Interviewer: What is the target?

Designer: A YCII-related domain-containing protein from Burkholderiales, possibly just one domain of it.

Interviewer: And the site?

Designer: A largely helical surface, bound in the model by a nanobody. Every structure and verdict here comes from prediction, with no laboratory assay behind it.

Interviewer: The target sequence is: MEFVLAFQQPPNVYETYADLLKGQQVSLAWKQYMGALAAAGVMRAGRQLDPRNASTVRVRDGQRQGQDGPSPDAHALFGGFVVINVETQAEALHWAELNPNSSAGYTEVIPVLTIIHA

The starting nanobody, numbered sequentially rather than by an antibody scheme, is: EVQLVESGGGLVQAGGSLRLSCAASGSISSALFVGWYRQAPGKQRVVVASIINSGSILYSNSVKGRFTISRDNAKNTVYLQMNSLKPEDTAVYYCWLLGPDWRSYWGQGTQVTVSS

Structure prediction before any mutation:
């Protein structure tokens, strides 16, 4: 089964990314986490993201509405994701607890829908 | 730099039991992940059982209810108690440790062979 692990961080965590040394440490932590998933044989894809430089767009009544920044309704910023292939959701939760951003954020564990074509 | 040495493998009849041990050369108390993987001939290495730093324990569906993982931090040792063994459990069993620095360490493996 495939799961997306979506890593959410409070916005203030990104103030440490502006510090060059701390930014390098965070990037290394993500590389190490993805490396551990690969070593375990479950890694399919993953990217660290830059949500502070995101844009938000919606369409209402045929009108495009957009703004710089993440969704105004978000309580946390979408900092990255992995796609993993594991036997069970419990296995995916196990990896989610080990995420590199664990102390200040949270991880959504989202099963990937299986599309079957006849 | 951590070295892992597995022991306790061997030949056993179906329905029997074995206890695997994994002795670490360093502390396991701060490890992010300690656990057991197995690799059957021609197959990928897959998780059998693990303990992560939160204390959460995982078992694969194929061993749940039959195998028990445990650890002794004072002895820097991880155990796998394997009961009600089946021929399908035949594999090389590897200990795996993920250190607090995110470095991965594998043991050399111990063979478990379950005859019918």
């Amino acid at each position: 089964m495939e799961f997306v692990l979506a890593f959410q961080q409070p916005p203030n965590v990104y103030e440490t990314y502006a510090d060059l040394l701390k930014g390098q440490q965070v990037s290394l932590a993500w590389k190490q986490y993805m490396g551990a998933l690969a070593a375990a044989g479950v890694m399919r894809a993953g990217r660290q993201l830059d949500p502070r430089n995101a844009s938000t767009v919606r369409v209402r009544d045929g009108q495009r509405q957009g703004q710089d920044g993440p969704s105004p309704d978000a309580h946390a910023l979408f900092g990255g994701f992995v796609v993993i292939n594991v036997e069970t959701q419990a296995e995916a939760l196990h990896w989610a607890e080990l995420n590199p951003n664990s102390s200040a954020g949270y991880t959504e564990v989202i099963p990937v829908l299986t599309i079957i074509h006849a | 730099e951590v070295q892992l040495v597995e022991s306790g493998g061997g030949l056993v009849q179906a329905g029997g039991s074995l206890r695997l041990s994994c002795a670490a050369s360093g502390s396991i108390s701060s490890a992010l992940f300690v656990g057991w993987y197995r690799q059957a001939p021609g197959k990928q290495r897959v998780v059998v059982a693990s303990i992560i730093n939160s204390g959460s324990i995982l078992y694969s569906n194929s061993v749940k209810g039959r195998f028990t993982i445990s650890r002794d931090n004072a002895k820097n040792t991880v155990y796998l108690q394997m009961n009600s063994l089946k021929p399908e459990d035949t594999a090389v069993y590897y200990c795996w440790l993920l250190g607090p620095d995110w470095r991965s360490y594998w043991g050399q493996g111990t063979q478990v062979t379950v005859s019918s």

How do they meet?

Designer: The binder's CDR2 lies along the target helix bearing His94, Glu97 and Leu98, with framework residues reaching the target's Glu91. CDR1 also touches His94, while CDR3 covers the target's Gln32, Tyr33, Ala36 and Trp95. Each round is compared with the baseline, the best design so far.

Interviewer: What happens with histidine in place of the binder's Ile52?

Designer: It ranks lower. Ile52, in CDR2, rests against the target's His94, Glu97 and Leu98, while the variant has no reliable pose. A polar ring probably suits that spot less than a hydrocarbon chain.

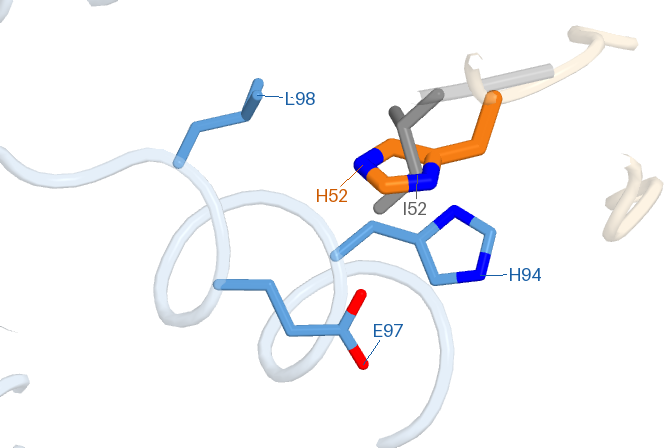
Histidine in place of Ile52 by the target's His94, Glu97 and Leu98, with the old side chain gray, the new one orange and target residues blue. Throughout, dashed lines are the polar contacts of just the one model drawn; the description keeps to bonds found in a majority of the models.

Interviewer: What about alanine in place of Asp101 and tyrosine in place of Trp102, both in CDR3?

Designer: The modelled interface improves, and this becomes the baseline. Position 101 only grazes the target's Gln32, before and after. Tyrosine keeps tryptophan's packing on the target's Gln32, Tyr33 and Ala36, adds Pro100, and hydrogen-bonds to the backbone of the target's Leu98. That looks helpful, but the replacements come together, so neither can take the credit alone.

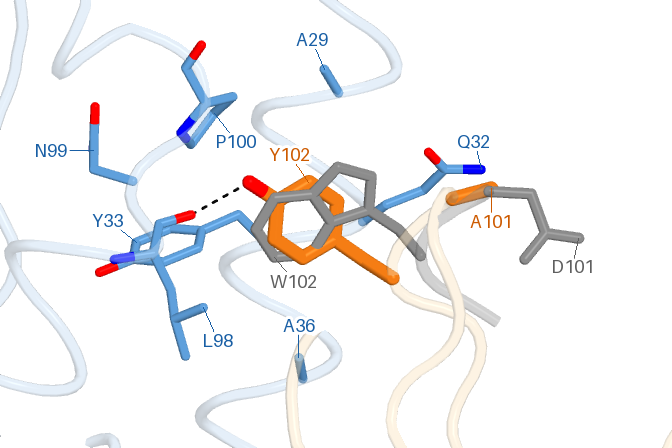
Alanine in place of Asp101 and tyrosine in place of Trp102, near the target's Gln32, Tyr33, Ala36, Leu98 and Pro100.

Interviewer: And phenylalanine in place of the new Tyr102?

Designer: That ranks lower, so tyrosine stays. Phenylalanine lacks the hydroxyl that can bond to the target's backbone. The bond may help in this baseline, but without a trustworthy pose the cause is uncertain.

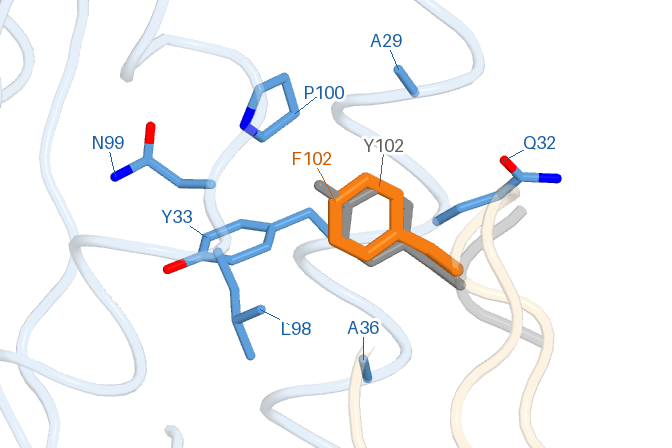
Phenylalanine in place of Tyr102, near the target's Gln32, Tyr33, Leu98 and Pro100.

Interviewer: How does isoleucine in place of the binder's Leu98 fare?

Designer: The ranking is essentially unchanged, and leucine stays. This CDR3 leucine packs against the target's Ala36, which isoleucine only brushes. That contact apparently tolerates some loosening.

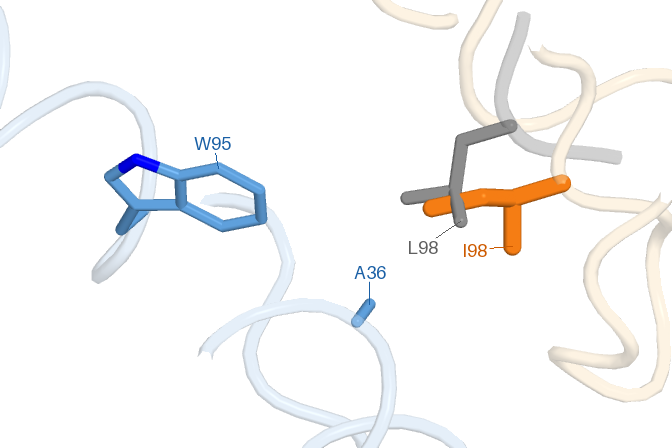
Isoleucine in place of the binder's Leu98, near the target's Ala36 and Trp95.

Interviewer: What does threonine in place of Ile52 do?

Designer: The modelled interface deteriorates, and we keep the baseline. No convincing pose emerges. Threonine branches like isoleucine but is smaller and polar, so it may cover the target's His94 and Leu98 less well.

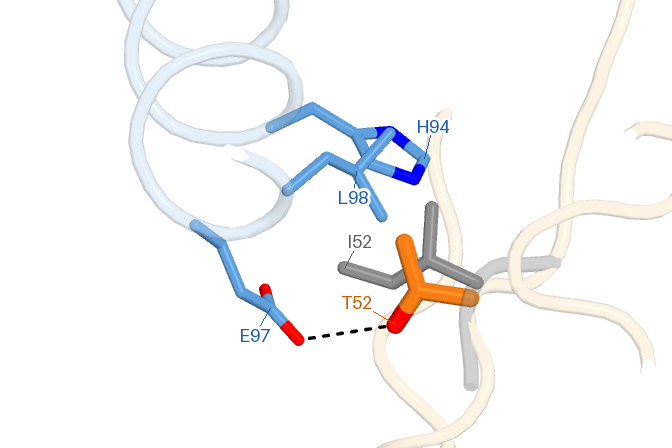
Threonine in place of Ile52, beside the target's His94, Glu97 and Leu98.

Interviewer: In CDR1, what about aspartate in place of Leu32?

Designer: It ranks far lower and is dropped. Leucine hardly reaches the target's Leu98, so lost contact explains little, and the variant cannot be placed reliably. A charge may be unwelcome there, or leucine may support the loop's shape.

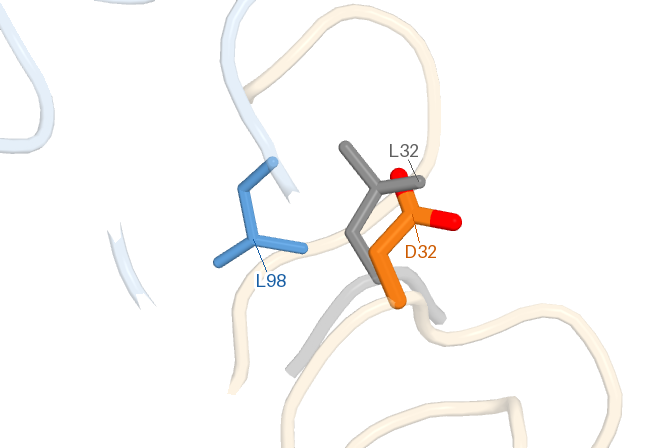
Aspartate in place of the binder's Leu32, near the target's Leu98.

Interviewer: And tryptophan in place of Leu32, with threonine in place of Ser50 in CDR2?

Designer: The modelled interface deteriorates sharply, leaving no dependable pose, and both are discarded. In the baseline, Leu32 only skims the target's Leu98, and Ser50 its His94. Both replacements add bulk, so crowding is possible, though either could be responsible.

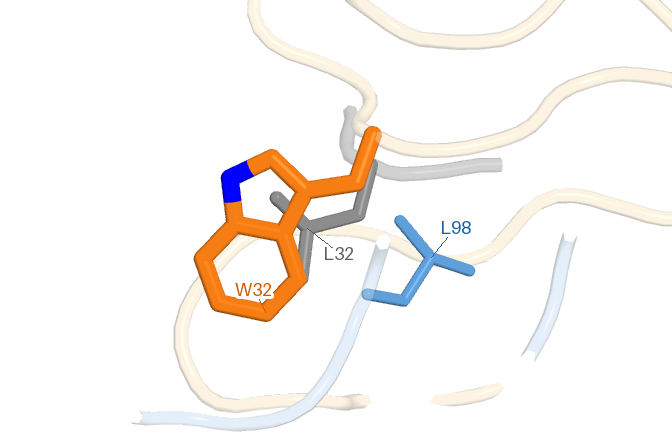
Tryptophan in place of the binder's Leu32, near the target's Leu98.

Interviewer: What comes of phenylalanine in place of Ser50 and leucine in place of Tyr102?

Designer: This pair ranks much lower, so the baseline holds. It puts a large ring where serine just reaches the target's His94, and removes the ring and hydroxyl that engage the target at 102. The pose is too uncertain to separate those effects.

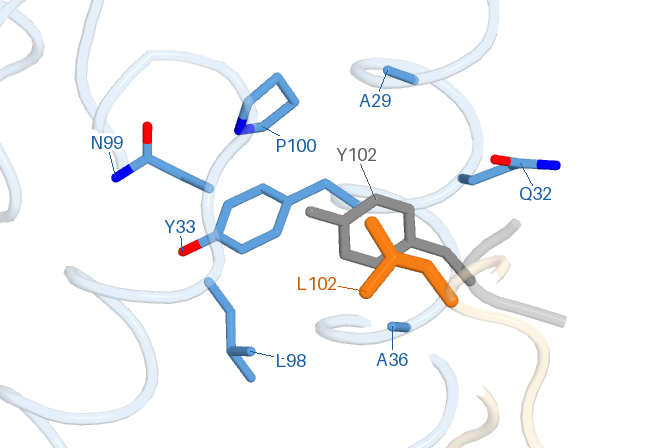
Leucine in place of Tyr102, near the target's Gln32, Tyr33, Ala36 and Pro100.

Interviewer: And methionine in place of Tyr102, by itself?

Designer: It ranks far lower, with no credible pose, and tyrosine remains. Methionine is hydrophobic but flexible. I infer that the patch around the target's Tyr33 and Pro100 prefers a flat, rigid ring.

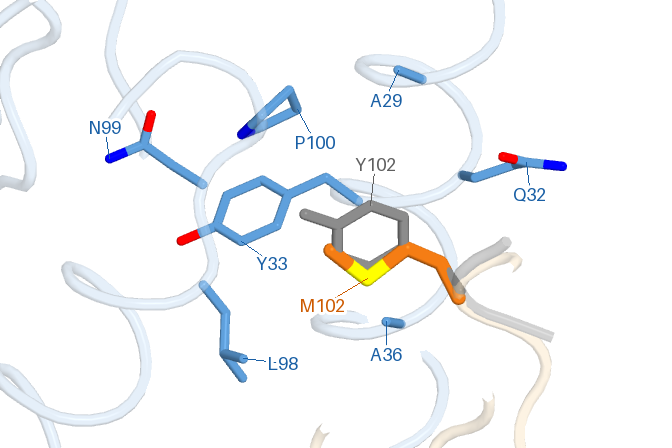
Methionine in place of Tyr102, near the target's Gln32, Tyr33, Ala36 and Pro100.

Interviewer: What about methionine in place of Phe33, in CDR1?

Designer: This ranks higher and is carried forward. Phenylalanine lies against the target's Leu98 in the baseline, whereas methionine reaches both that residue and Trp95. A flexible chain may settle more easily between them. Elsewhere, the binder's Leu98 gains packing on the target's Trp95, and the binder's Ser56 gains a hydrogen bond to the target's His94, although the binder's Leu58 loses contact with that histidine.

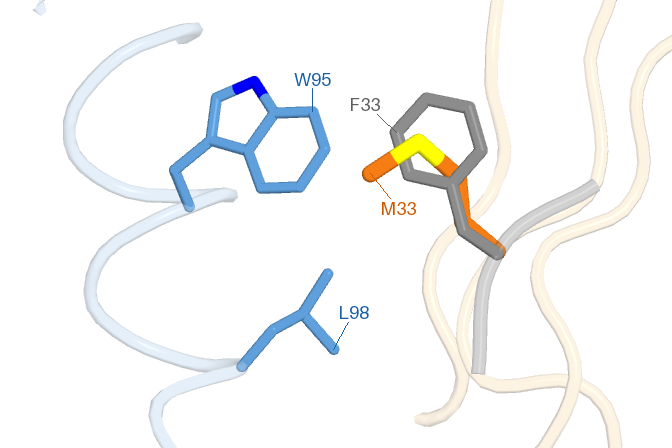
Methionine in place of the binder's Phe33, beside the target's Trp95 and Leu98.

Interviewer: How does the round with proline in place of Ser104 go?

Designer: The modelled interface improves, giving a new baseline. This CDR3 serine only grazes the target's Ala36 and Ala39, while proline packs against Ala39. Its nonpolar ring suits an alanine's methyl group and may also stiffen the loop. The binder's Leu58 regains contact with the target's His94 too.

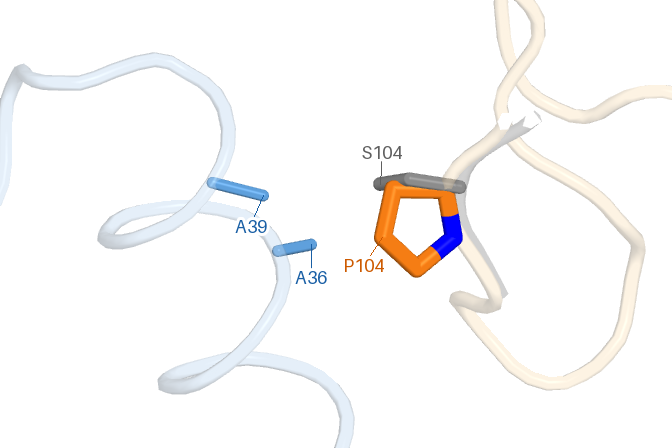
Proline in place of Ser104, near the target's Ala36 and Ala39.

Interviewer: And histidine in place of Ile52, combined with alanine in place of the binder's Leu98?

Designer: Together they rank far lower, and neither is kept. The pose is unreliable. Histidine has already fared poorly alone, and alanine is probably too short to reproduce leucine's packing on the target's Ala36 and Trp95, though its share of the loss is unknown.

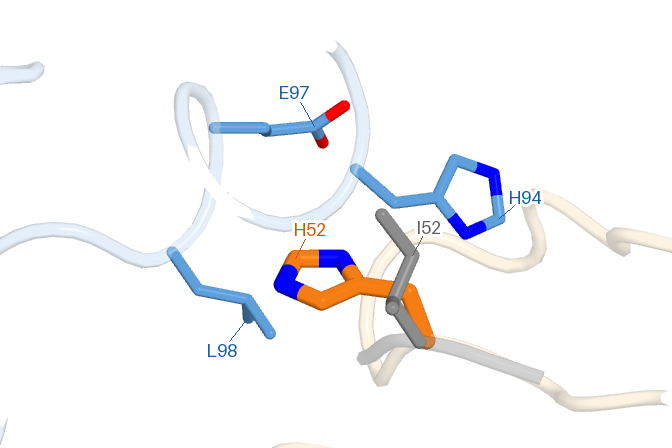
Histidine in place of Ile52, laid onto the earlier design's pose, by the target's His94, Glu97 and Leu98.

Interviewer: What about valine in place of Met33 and lysine in place of Tyr102?

Designer: The modelled interface deteriorates badly, so the baseline stands. With no firm pose, I can only suggest reasons. Valine may fall short of the target's Trp95 and Leu98, while lysine brings a flexible, charged chain where a ring meets the target's Tyr33 and Pro100. Either could account for it.

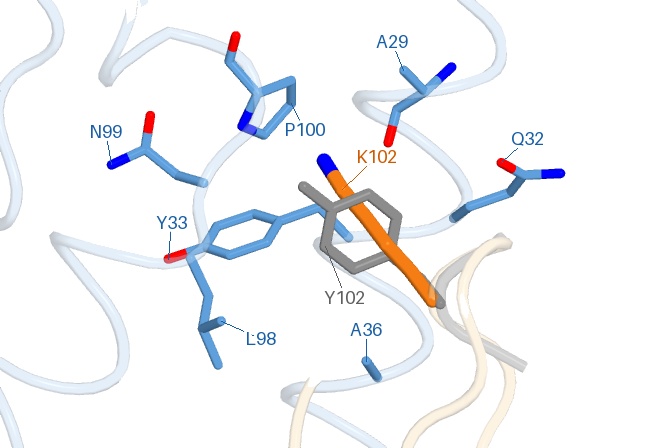
Lysine in place of Tyr102, laid onto the earlier design's pose, near the target's Gln32, Tyr33 and Pro100.

Interviewer: What happens with leucine in place of Ile52?

Designer: It ranks higher and joins the baseline. Leucine touches the same target residues, His94, Glu97 and Leu98, but the contacts around it shift. The binder's Val47 gains packing on the target's Glu91, its Ser50 hydrogen-bonds to the target's His94, and its Ser56 trades contact with His94 for a bond to the target's Glu97. A backbone bond from the binder's Asn61 to the target's Glu87 is lost. Leucine stays hydrophobic, unlike histidine or threonine, and its different branching may seat CDR2 better.

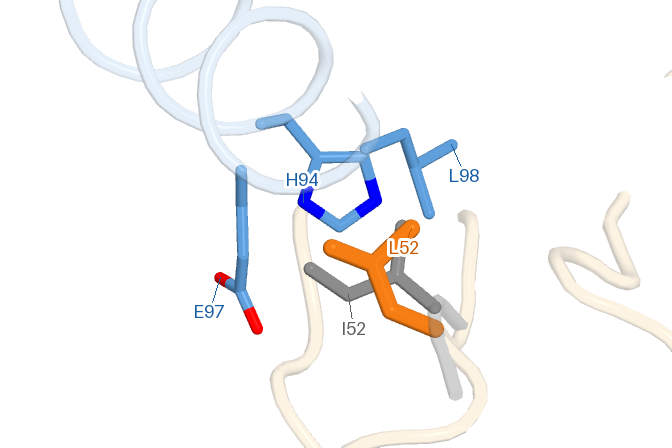
Leucine in place of Ile52, beside the target's His94, Glu97 and Leu98.

Interviewer: And phenylalanine in place of Met33, restoring the starting residue?

Designer: That ranks far lower, so methionine stays. Both side chains pack on the target's Trp95 and Leu98, so the contacts don't explain the gap. Still, methionine comes out ahead in two different baselines.

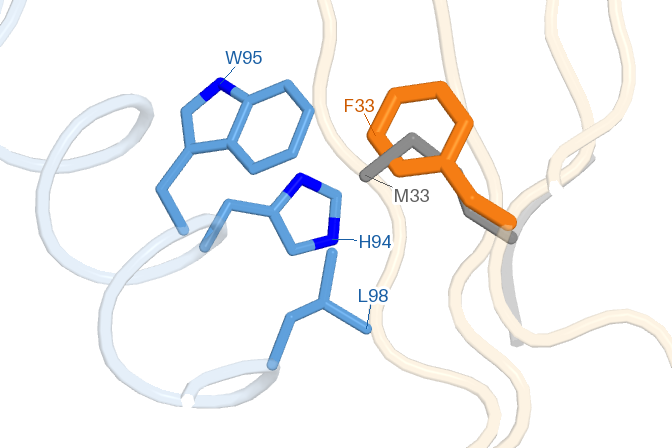
Phenylalanine in place of the binder's Met33, near the target's His94, Trp95 and Leu98.

Interviewer: In CDR2, what does tyrosine in place of Ser54 do?

Designer: The modelled interface deteriorates, and serine is retained. Serine hydrogen-bonds to the target's Glu97, which tyrosine scarcely touches. Both have a hydroxyl, but tyrosine probably holds it too far out to meet the carboxylate.

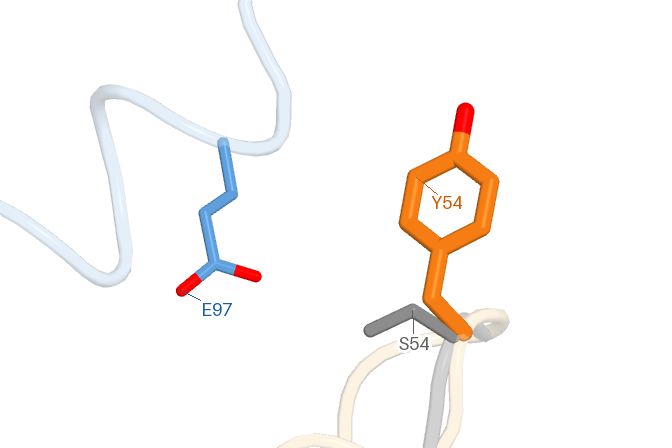
Tyrosine in place of Ser54, near the target's Glu97.

Interviewer: What about phenylalanine in place of Tyr102 on this baseline?

Designer: It ranks about level, and tyrosine stays. Phenylalanine keeps the packing on the target's Gln32, Tyr33, Leu98 and Pro100, losing only the backbone hydrogen bond. Since the same replacement ranks lower in an earlier round, the hydroxyl's value seems to depend on the rest of the interface.

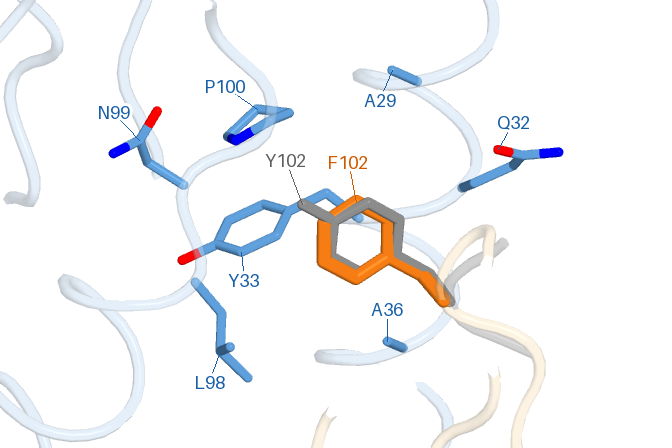
Phenylalanine in place of Tyr102, beside the target's Gln32, Tyr33, Leu98 and Pro100.

Interviewer: Which design is best overall?

Designer: The one carrying Met33, Leu52, Ala101, Tyr102 and Pro104. It ranks far higher than the start, although its predicted interface is only moderately confident and real binding is unknown.

Its sequence is: EVQLVESGGGLVQAGGSLRLSCAASGSISSALMVGWYRQAPGKQRVVVASILNSGSILYSNSVKGRFTISRDNAKNTVYLQMNSLKPEDTAVYYCWLLGPAYRPYWGQGTQVTVSS

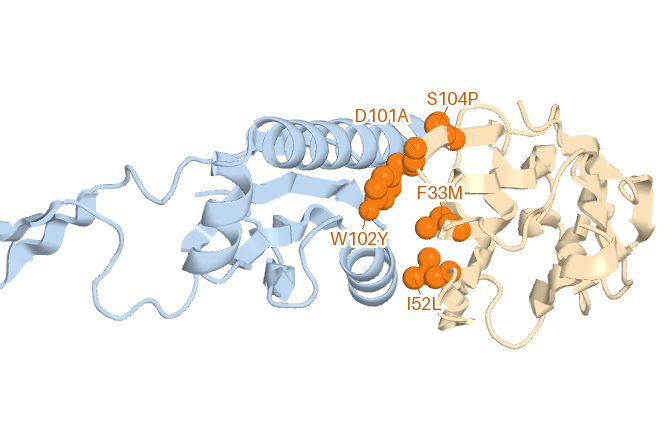
The whole final complex, with the target pale blue, the binder pale orange and side chains that differ from the start shown as orange spheres.

Interviewer: So what does this target want from a binder?

Designer: The predictions favor well-fitted hydrophobic side chains flanked by small polar ones. Against the target's His94, Glu97 and Leu98, they favor leucine at binder position 52. Around it, the binder's serines supply hydrogen bonds, from 50 to His94 and from 54 and 56 to Glu97. Methionine at binder position 33 covers the target's Trp95 and Leu98.

In CDR3, they favor a ring at 102 against the target's Gln32, Tyr33, Leu98 and Pro100, with tyrosine the safer choice. Proline suits 104 beside the target's Ala39, and leucine or isoleucine serves at 98 near its Ala36. The binder's Val47, Leu58 and Trp96 add packing, but no round varies them.

On the binder, the predictions argue against polar residues at 52, phenylalanine at 33, aspartate at 32, tyrosine at 54 and methionine at 102. Extra bulk at 32 or 50, valine at 33, alanine at 98, and leucine or lysine at 102 also look risky, though those appear only in paired replacements.